Client: The target is bacterial biphenyl 2,3-dioxygenase: MPHSDSTQSSSPIKKGHAYISHYGIRAQRYQEMLQWYRTVFCARVQHENEFLSFMTFDEEHHRLVIFEDPDTVDKPASAAGVDHIGYGFANFGDLVTTYERLKAEGISPFMPLNHRFTTSLYYHDPDGNEVELSVDNFPTKEECDAFVRSTQMNEIGKPPFGYIFDPDELARLYHQGESDERLARIGLPEAQ

The starting minibinder is: MEISDQWKLLQKFDLDELSDKARELLYQVLRELGRAELRLKRDGRPGESSEAAEKLLDELEAEIERIDQEQFRIIVRHFRELQRELRAAS

The two are predicted to dock like this:
């Protein structure tokens, strides 16, 4: 009798040797940029001088280097390059409490979008770079991976568009003790 | 004027009826208006982002003209007013 145990998973995820260790940002508004990233991410400064700052917010020795460069210009809307950088939060509570803390600091998202597999809040940093704060809408990375690989991705239209939601409503539902399943549906049509 | 509140207006409309191109343009308008507001607060001027938003609004309006739905004309008029306010504030 032939046996195959691989029918449960279409294929194992092949892991390469590389990972994202850090990135650099040239900052026109250096001091404002330093303060913004410290505020948003509660970042720790690993090394800093008048020309650059090395920051992290997890176990990596540095995730972000901000370089002073007052001669840079505003990025044109049509410029190629990095569109945005996304930062993942472990759960809805971490996202909601971060949103509330930032709102109290006068930092608000310009677009709250539910992409079906993530719930996201988009911010601009002081130099106008786009920063995405998000949480996965499924309880496991495997489930998110399966969604991303599926034809259901065609249902959210063209990236980065999704379903606009009210982040104050998300916060209210979270504080009321609603389930992650309910929170993950924020802004979606109620047709079911 | 708060760009961070404009998503509340958009929730009142069925954006799924927009073409993919129109939805992308609307998102770009919000991005550039957000940048223009940020620059106004920091520099006293909205910068090139206000002009970029105006061009995107022209493209969006041309795209939604083919849809012939009043709700989307209301959206364009609203964001044109915001763009003009940001430009005039400098």
């Amino acid at each position: 009798m032939p046996h195959s145990d691989s029918t449960q998973s279409s294929s194992p995820i092949k892991k390469g040797h590389a990972y994202i260790s850090h990135y650099g940002i040239r900052a026109q508004r250096y001091q404002e940029m330093l303060q913004w990233y410290r505020t948003v991410f509660c970042a720790r400064v690993q090394h800093e001088n008048e020309f650059l700052s090395f920051m992290t917010f997890d176990e990596e020795h540095h995730r972000l280097v901000i370089f002073e460069d007052p001669d840079t210009v505003d990025k044109p809307a049509s410029a190629a390059g990095v569109d945005h950088i996304g930062y993942g939060f472990a759960n809805f509570g971490d996202l909601v409490t971060t949103y509330e803390r930032l709102k109290a600091e006068g930092i608000s998202p310009f677009m709250p979008l539910n992409h079906r597999f993530t719930t996201s809040l988009y911010y601009h940093d002081p130099d106008g770079n786009e920063v995405e704060l998000s949480v996965d809408n499924f309880p496991t990375k495997e489930e998110c991976d399966a969604f991303v690989r599926s034809t259901q991705m065609n249902e959210i239209g063209k990236p980065p568009f999704g379903y606009i939601f009210d982040p104050d409503e998300l916060a209210r539902l979270y504080h009321q003790g609603e389930s992650d399943e309910r929170l993950a549906r924020i802004g979606l049509p109620e047709a079911q | 004027m708060e760009i961070s509140d404009q998503w509340k207006l958009l929730q009142k409309f069925d954006l799924d009826e927009l073409s993919d191109k129109a939805r992308e343009l609307l998102y770009q308008v919000l991005r550039e208006l957000g940048r223009a507001e940020l620059r106004l607060k920091r520099d006293g001027r909205p910068g090139e982002s206000s002009e970029a938003a105006e061009k995107l609004l022209d493209e969006l309006e041309a795209e939604i003209e083919r849809i012939d739905q009043e709700q989307f004309r209301i959206i364009v008029r609203h964001f044109r007013e915001l763009q003009r306010e940001l430009r005039a504030a400098s």

Consultant: All structures here are computed, and every change in binding reflects how a prediction model rates the variant's interface, not a measurement.

Client: What happens with Tyr27→Gln in the binder's second helix and Leu82→Phe in its fourth?

Consultant: The modelled interaction gets stronger, and both carry forward. Gln27 loses tyrosine's hydrogen bond to target Glu130, but keeps target Met111 and Pro160 and adds Leu113. Position 82 has no steady target contact either way, so Gln27 is the likelier cause, though it isn't isolated.

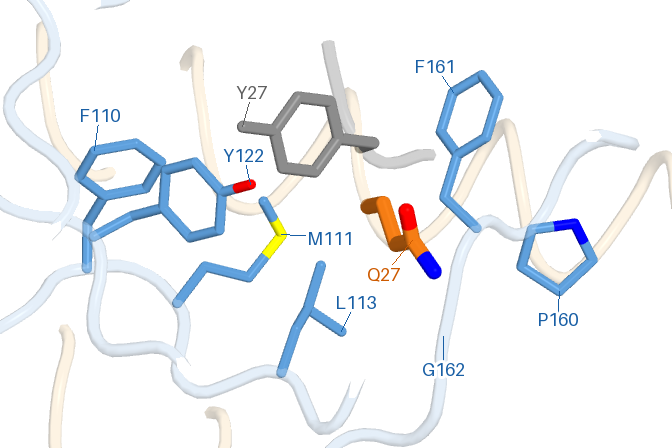
Tyr27→Gln near target Met111, Leu113 and Pro160, with the old side chain gray, the new one orange and the target's residues blue. Throughout, dashed lines are the polar contacts of just the one model drawn; the text counts only contacts that most of the models share.

Client: And Leu15→Gln, in the loop after the binder's first helix?

Consultant: It comes out far ahead in the prediction and is kept. Leucine only grazes target Ile164. Glutamine lies against Tyr163 and Ile164 and hydrogen-bonds to the Ile164 backbone. Its amide probably suits this loop by satisfying an exposed backbone group, which leucine's side chain cannot do.

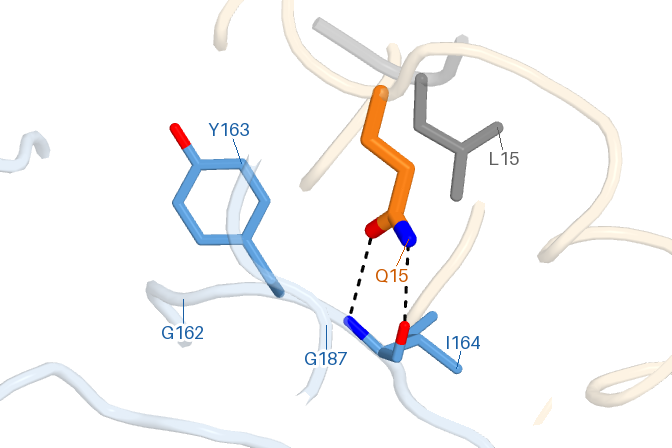
Leu15→Gln beside target Tyr163 and Ile164.

Client: What about Gln11→Glu in the first helix with Arg42→Val in the second?

Consultant: The pair scores below the best design so far and is dropped. Glu11 trades a hydrogen bond to the target's Ile164 backbone for one to the Asp166 backbone, with its negative charge near that aspartate's. Val42 loses arginine's salt bridge to target Asp74 and hydrogen bond to the Pro126 backbone. Either could hurt.

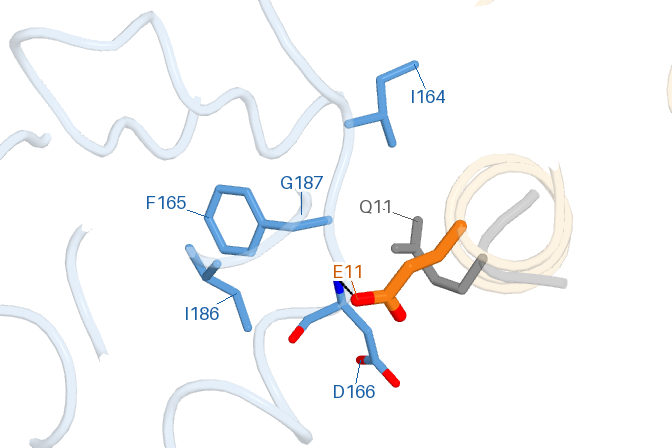
Gln11→Glu near target Ile164, Phe165 and Asp166.

Client: Glu24→Gln with Arg39→Gln, both in the second helix?

Consultant: The prediction is essentially unchanged, so neither is adopted. Position 24 only brushes the target loop around Lys158, before and after. Gln39 gives up a salt bridge to target Asp74, suggesting that this bridge is dispensable.

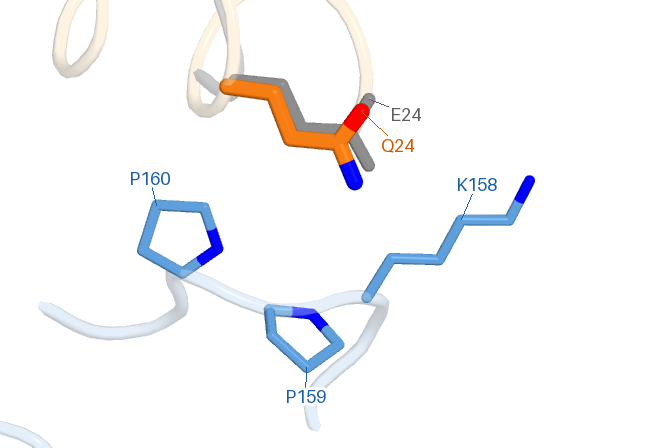
Glu24→Gln beside target Lys158, Pro159 and Pro160.

Client: How does Trp7→Glu fare, in the first helix?

Consultant: It is far less likely to bind, by the model, and is discarded. Tryptophan rests on target Pro112, Asp166 and Pro167 and hydrogen-bonds to the Pro109 backbone. With glutamate, the binder cannot be placed reliably. Presumably a small acid covers the prolines poorly and is unwelcome near Asp166.

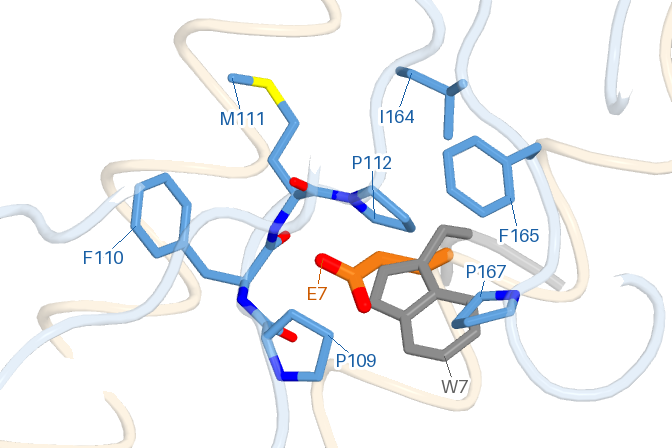
Trp7→Glu laid onto the earlier design's pose, near target Pro109, Pro112 and Pro167.

Client: And Trp7→Tyr?

Consultant: That is predicted to stabilize the complex, and it stays. Tyrosine keeps the hydrogen bond to the target's Pro109 backbone and the contacts with Pro112 and Pro167. It leaves Asp166 and settles against Pro109 and Phe110. Both rings suit prolines and can donate a hydrogen bond, but tyrosine seems the better fit.

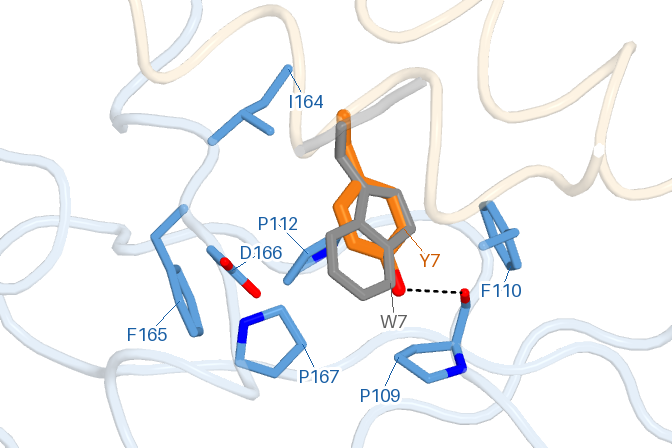
Trp7→Tyr among target Pro109, Phe110, Pro112 and Pro167.

Client: What do Gln11→Ala and Arg39→Phe do together?

Consultant: They come out ahead in the prediction, and both join the best design so far. Ala11 still touches target Phe165 and Asp166, without glutamine's hydrogen bond to the Ile164 backbone. Phe39 lies against target Asp74 without a salt bridge. Elsewhere, binder Arg31 regains a salt bridge to target Asp83. Neither lost polar contact looks essential, but the credit can't be divided.

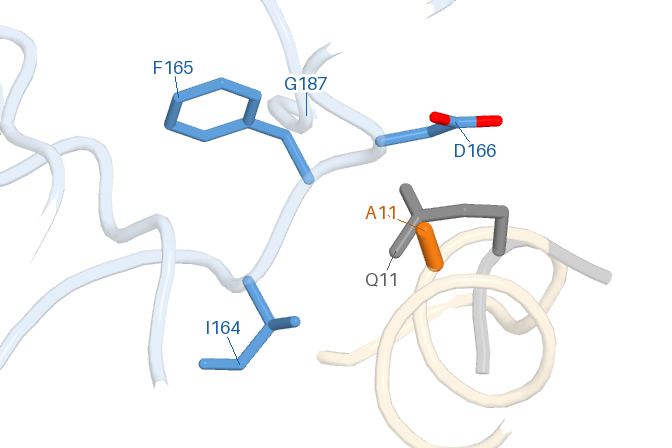
Gln11→Ala near target Ile164, Phe165 and Asp166.

Client: Then Phe39→Tyr?

Consultant: It scores level with the best design so far, so phenylalanine remains. Either ring rests on target Asp74, and the added hydroxyl finds no hydrogen bond to the target.

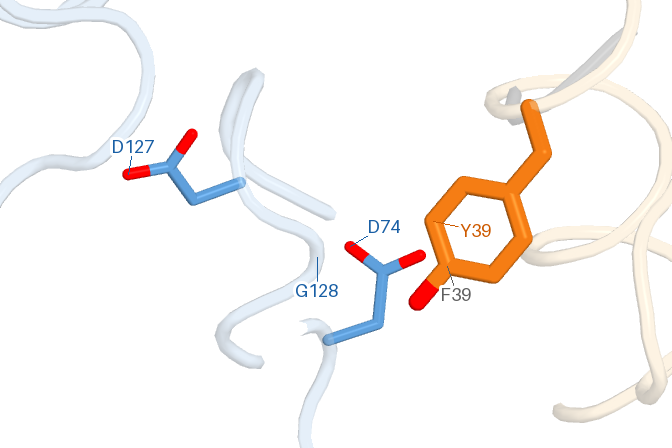
Phe39→Tyr near target Asp74, Asp127 and Gly128.

Client: What about Gln15→Ile in the loop?

Consultant: The modelled interaction gets weaker, and Gln15 stays. Isoleucine still touches target Tyr163 but loses Ile164, including the backbone hydrogen bond. Binder Arg23 also loses its hydrogen bond to the target's Gly162 backbone. As with leucine, a purely nonpolar side chain seems a poor match.

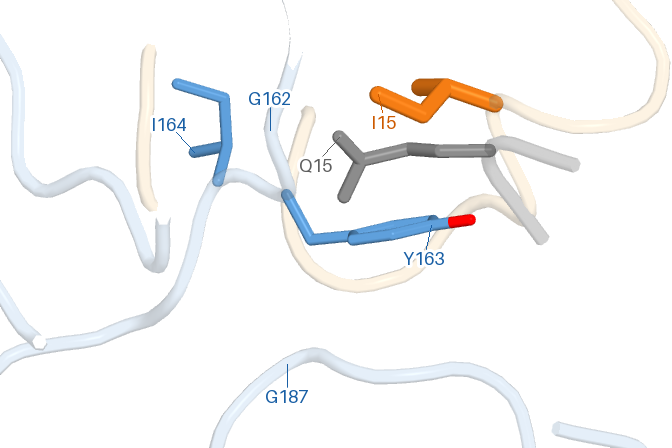
Gln15→Ile beside target Gly162, Tyr163 and Ile164.

Client: Leu38→Phe, in the second helix?

Consultant: It falls far behind in the prediction and is set aside. Leucine sits against target Pro126, whereas the phenylalanine candidate has no dependable placement. The rigid ring may be too bulky for this turn in the target.

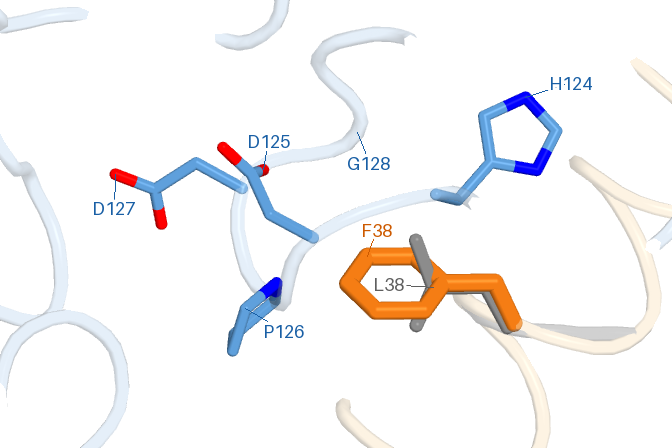
Leu38→Phe laid onto the earlier design's pose, near target His124, Pro126 and Gly128.

Client: And Gln27→Asn with Arg35→Met, on the same helix?

Consultant: This candidate is far less likely to bind, by the model, and is dropped. Gln27 touches target Met111, Leu113 and Pro160, while Arg35 lies on His124 and hydrogen-bonds to the Lys75 backbone. The new pose is too uncertain to read. Asparagine is shorter and methionine lacks arginine's hydrogen-bond donors, so either might be responsible.

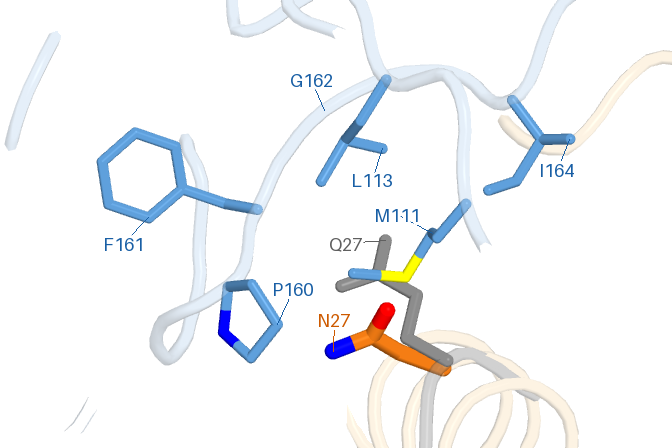
Gln27→Asn laid onto the earlier design's pose, near target Met111, Leu113 and Pro160.

Client: What does Gly34→Arg do, midway along that helix?

Consultant: It is predicted to destabilize the complex greatly, so glycine stays. Gly34 only skims target Phe110 and His124. Arginine contacts Phe110 and hydrogen-bonds to the Pro109 backbone, but binder Ile3 loses Phe110 and Tyr7 no longer rests on Pro109. The long side chain probably intrudes where the first helix docks.

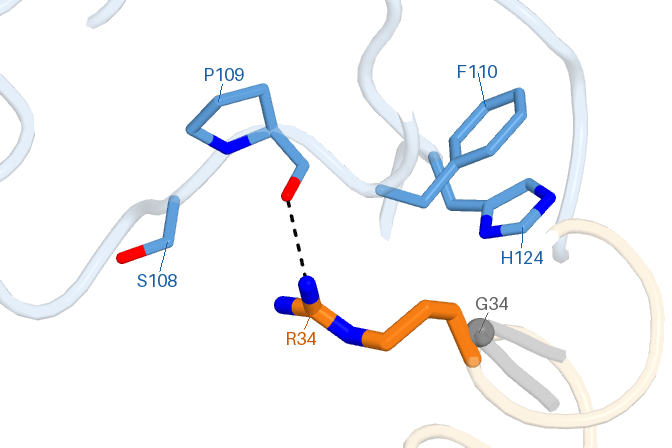
Gly34→Arg near target Pro109, Phe110 and His124.

Client: How about Gln27→Val?

Consultant: The prediction hardly moves, and Gln27 is retained. Valine keeps target Met111 and Pro160 while losing Leu113. Apparently this nonpolar patch needs neither an amide nor glutamine's full reach.

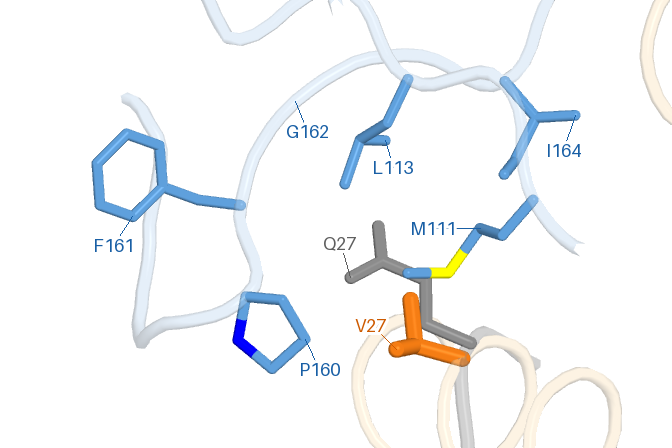
Gln27→Val near target Met111, Leu113 and Pro160.

Client: Leu30→Arg with Arg35→Asn, both in the second helix?

Consultant: The modelled interaction gets much weaker, and neither is kept. Arg30 swaps leucine's nonpolar contact with target Ile164 for a hydrogen bond to the Phe110 backbone. Asn35 hydrogen-bonds to target His124 but loses the Lys75 backbone. Binder Ile3 and Tyr7 also lose Phe110. The new hydrogen bonds don't appear to compensate, though neither substitution can be blamed alone.

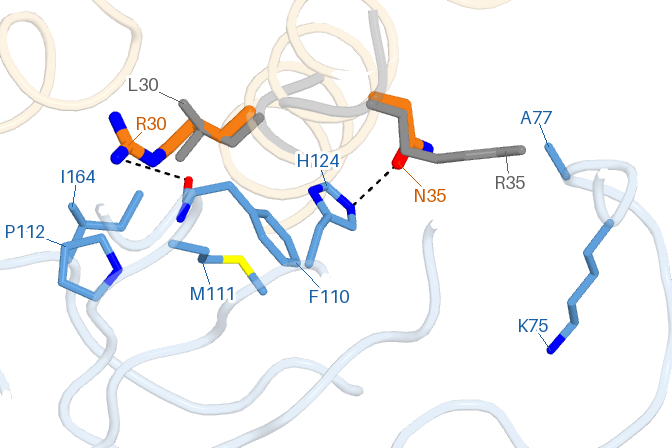
Leu30→Arg and Arg35→Asn near target Lys75, Phe110, His124 and Ile164.

Client: And Glu24→Ala?

Consultant: It is about as likely to bind, by the model, and Glu24 remains. Glutamate touches target Lys158, while alanine has no lasting target contact, so this position probably contributes little.

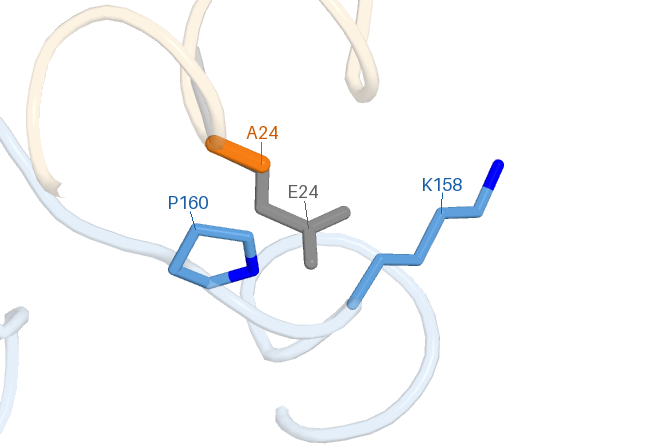
Glu24→Ala near target Lys158 and Pro160.

Client: What about Gln15→Lys in the loop with Asp20→Asn in the second helix?

Consultant: They come out behind in the prediction and are not adopted. Lys15 keeps target Tyr163 and the hydrogen bond to the Ile164 backbone, but no longer nestles against Ile164. Position 20 only grazes the target near Gly157 either way. Binder Asp16 also stops resting on target Tyr163, and Arg23 loses its hydrogen bond to the Gly162 backbone. Lysine is the likelier cause, hinting that a hydrogen bond at position 15 isn't enough.

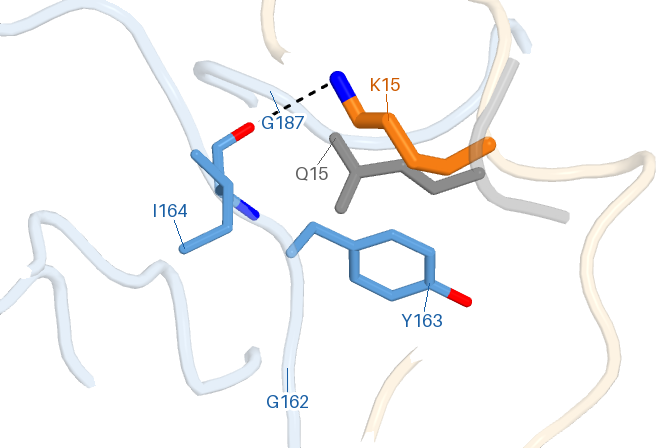
Gln15→Lys beside target Gly162, Tyr163 and Ile164.

Client: Asp16→Val in that loop, together with Arg42→His?

Consultant: The pair scores far below the best design so far and is dropped. Val16 still touches target Tyr163 but loses aspartate's hydrogen bond to it and the contact with Pro189. His42 meets target Glu32, giving up arginine's salt bridge to Asp74 and hydrogen bond to the Pro126 backbone. Polar links vanish at both sites, and either loss could matter.

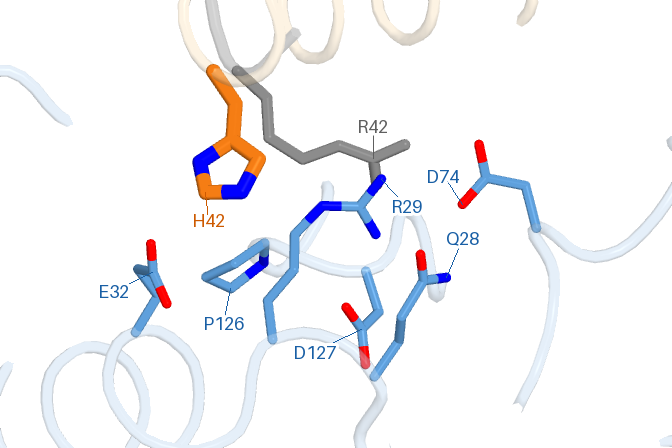
Arg42→His near target Arg29, Glu32, Asp74 and Pro126.

Client: And Ile3→Val, in the first helix?

Consultant: The modelled interaction holds steady, and Ile3 stays. Both branched, nonpolar side chains rest on target Phe110, so isoleucine's extra carbon seems unnecessary.

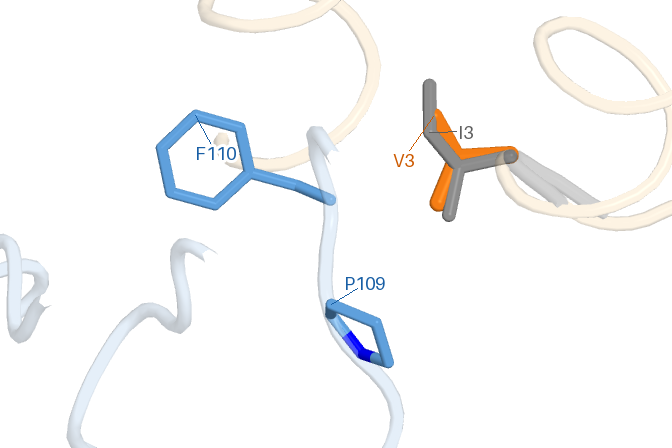
Ile3→Val beside target Pro109 and Phe110.

Client: Which design is best overall?

Consultant: The one carrying Trp7→Tyr, Gln11→Ala, Leu15→Gln, Tyr27→Gln, Arg39→Phe and Leu82→Phe. It comes out far ahead of the start in the prediction, with a confidently modelled interface.

Its sequence is: MEISDQYKLLAKFDQDELSDKARELLQQVLRELGRAELFLKRDGRPGESSEAAEKLLDELEAEIERIDQEQFRIIVRHFREFQRELRAAS

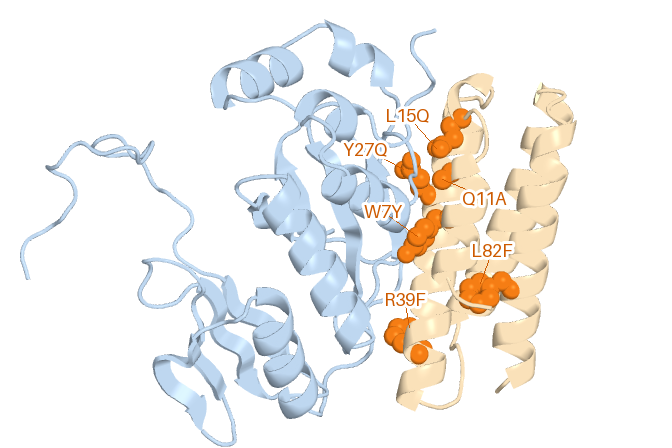
The whole final complex, with the target pale blue, the binder pale orange and side chains that differ from the start as orange spheres.

Client: What does this target want from a binder?

Consultant: The predictions most clearly favor two features. One is an aromatic hydrogen-bond donor at binder position 7, preferably tyrosine, among target Pro109, Phe110, Pro112 and Pro167. The other is glutamine at binder position 15, fitting against target Tyr163 and Ile164 and bonding to the backbone there.

Along the binder's second helix, they favor glutamine or valine at 27 against target Met111 and Pro160, glycine at 34 near Phe110, and leucine at 38 on Pro126. Binder Asp16, Leu30, Arg35 and Arg42 look worth keeping, although the evidence comes only from paired substitutions, as it does for Ala11. Binder positions 3, 24 and 39 tolerate the alternatives tried.

The predictions argue against glutamate at binder position 7, leucine or isoleucine at 15, and added bulk at 34 or 38, especially when a new hydrogen bond comes at the cost of the first helix's fit around target Pro109 and Phe110.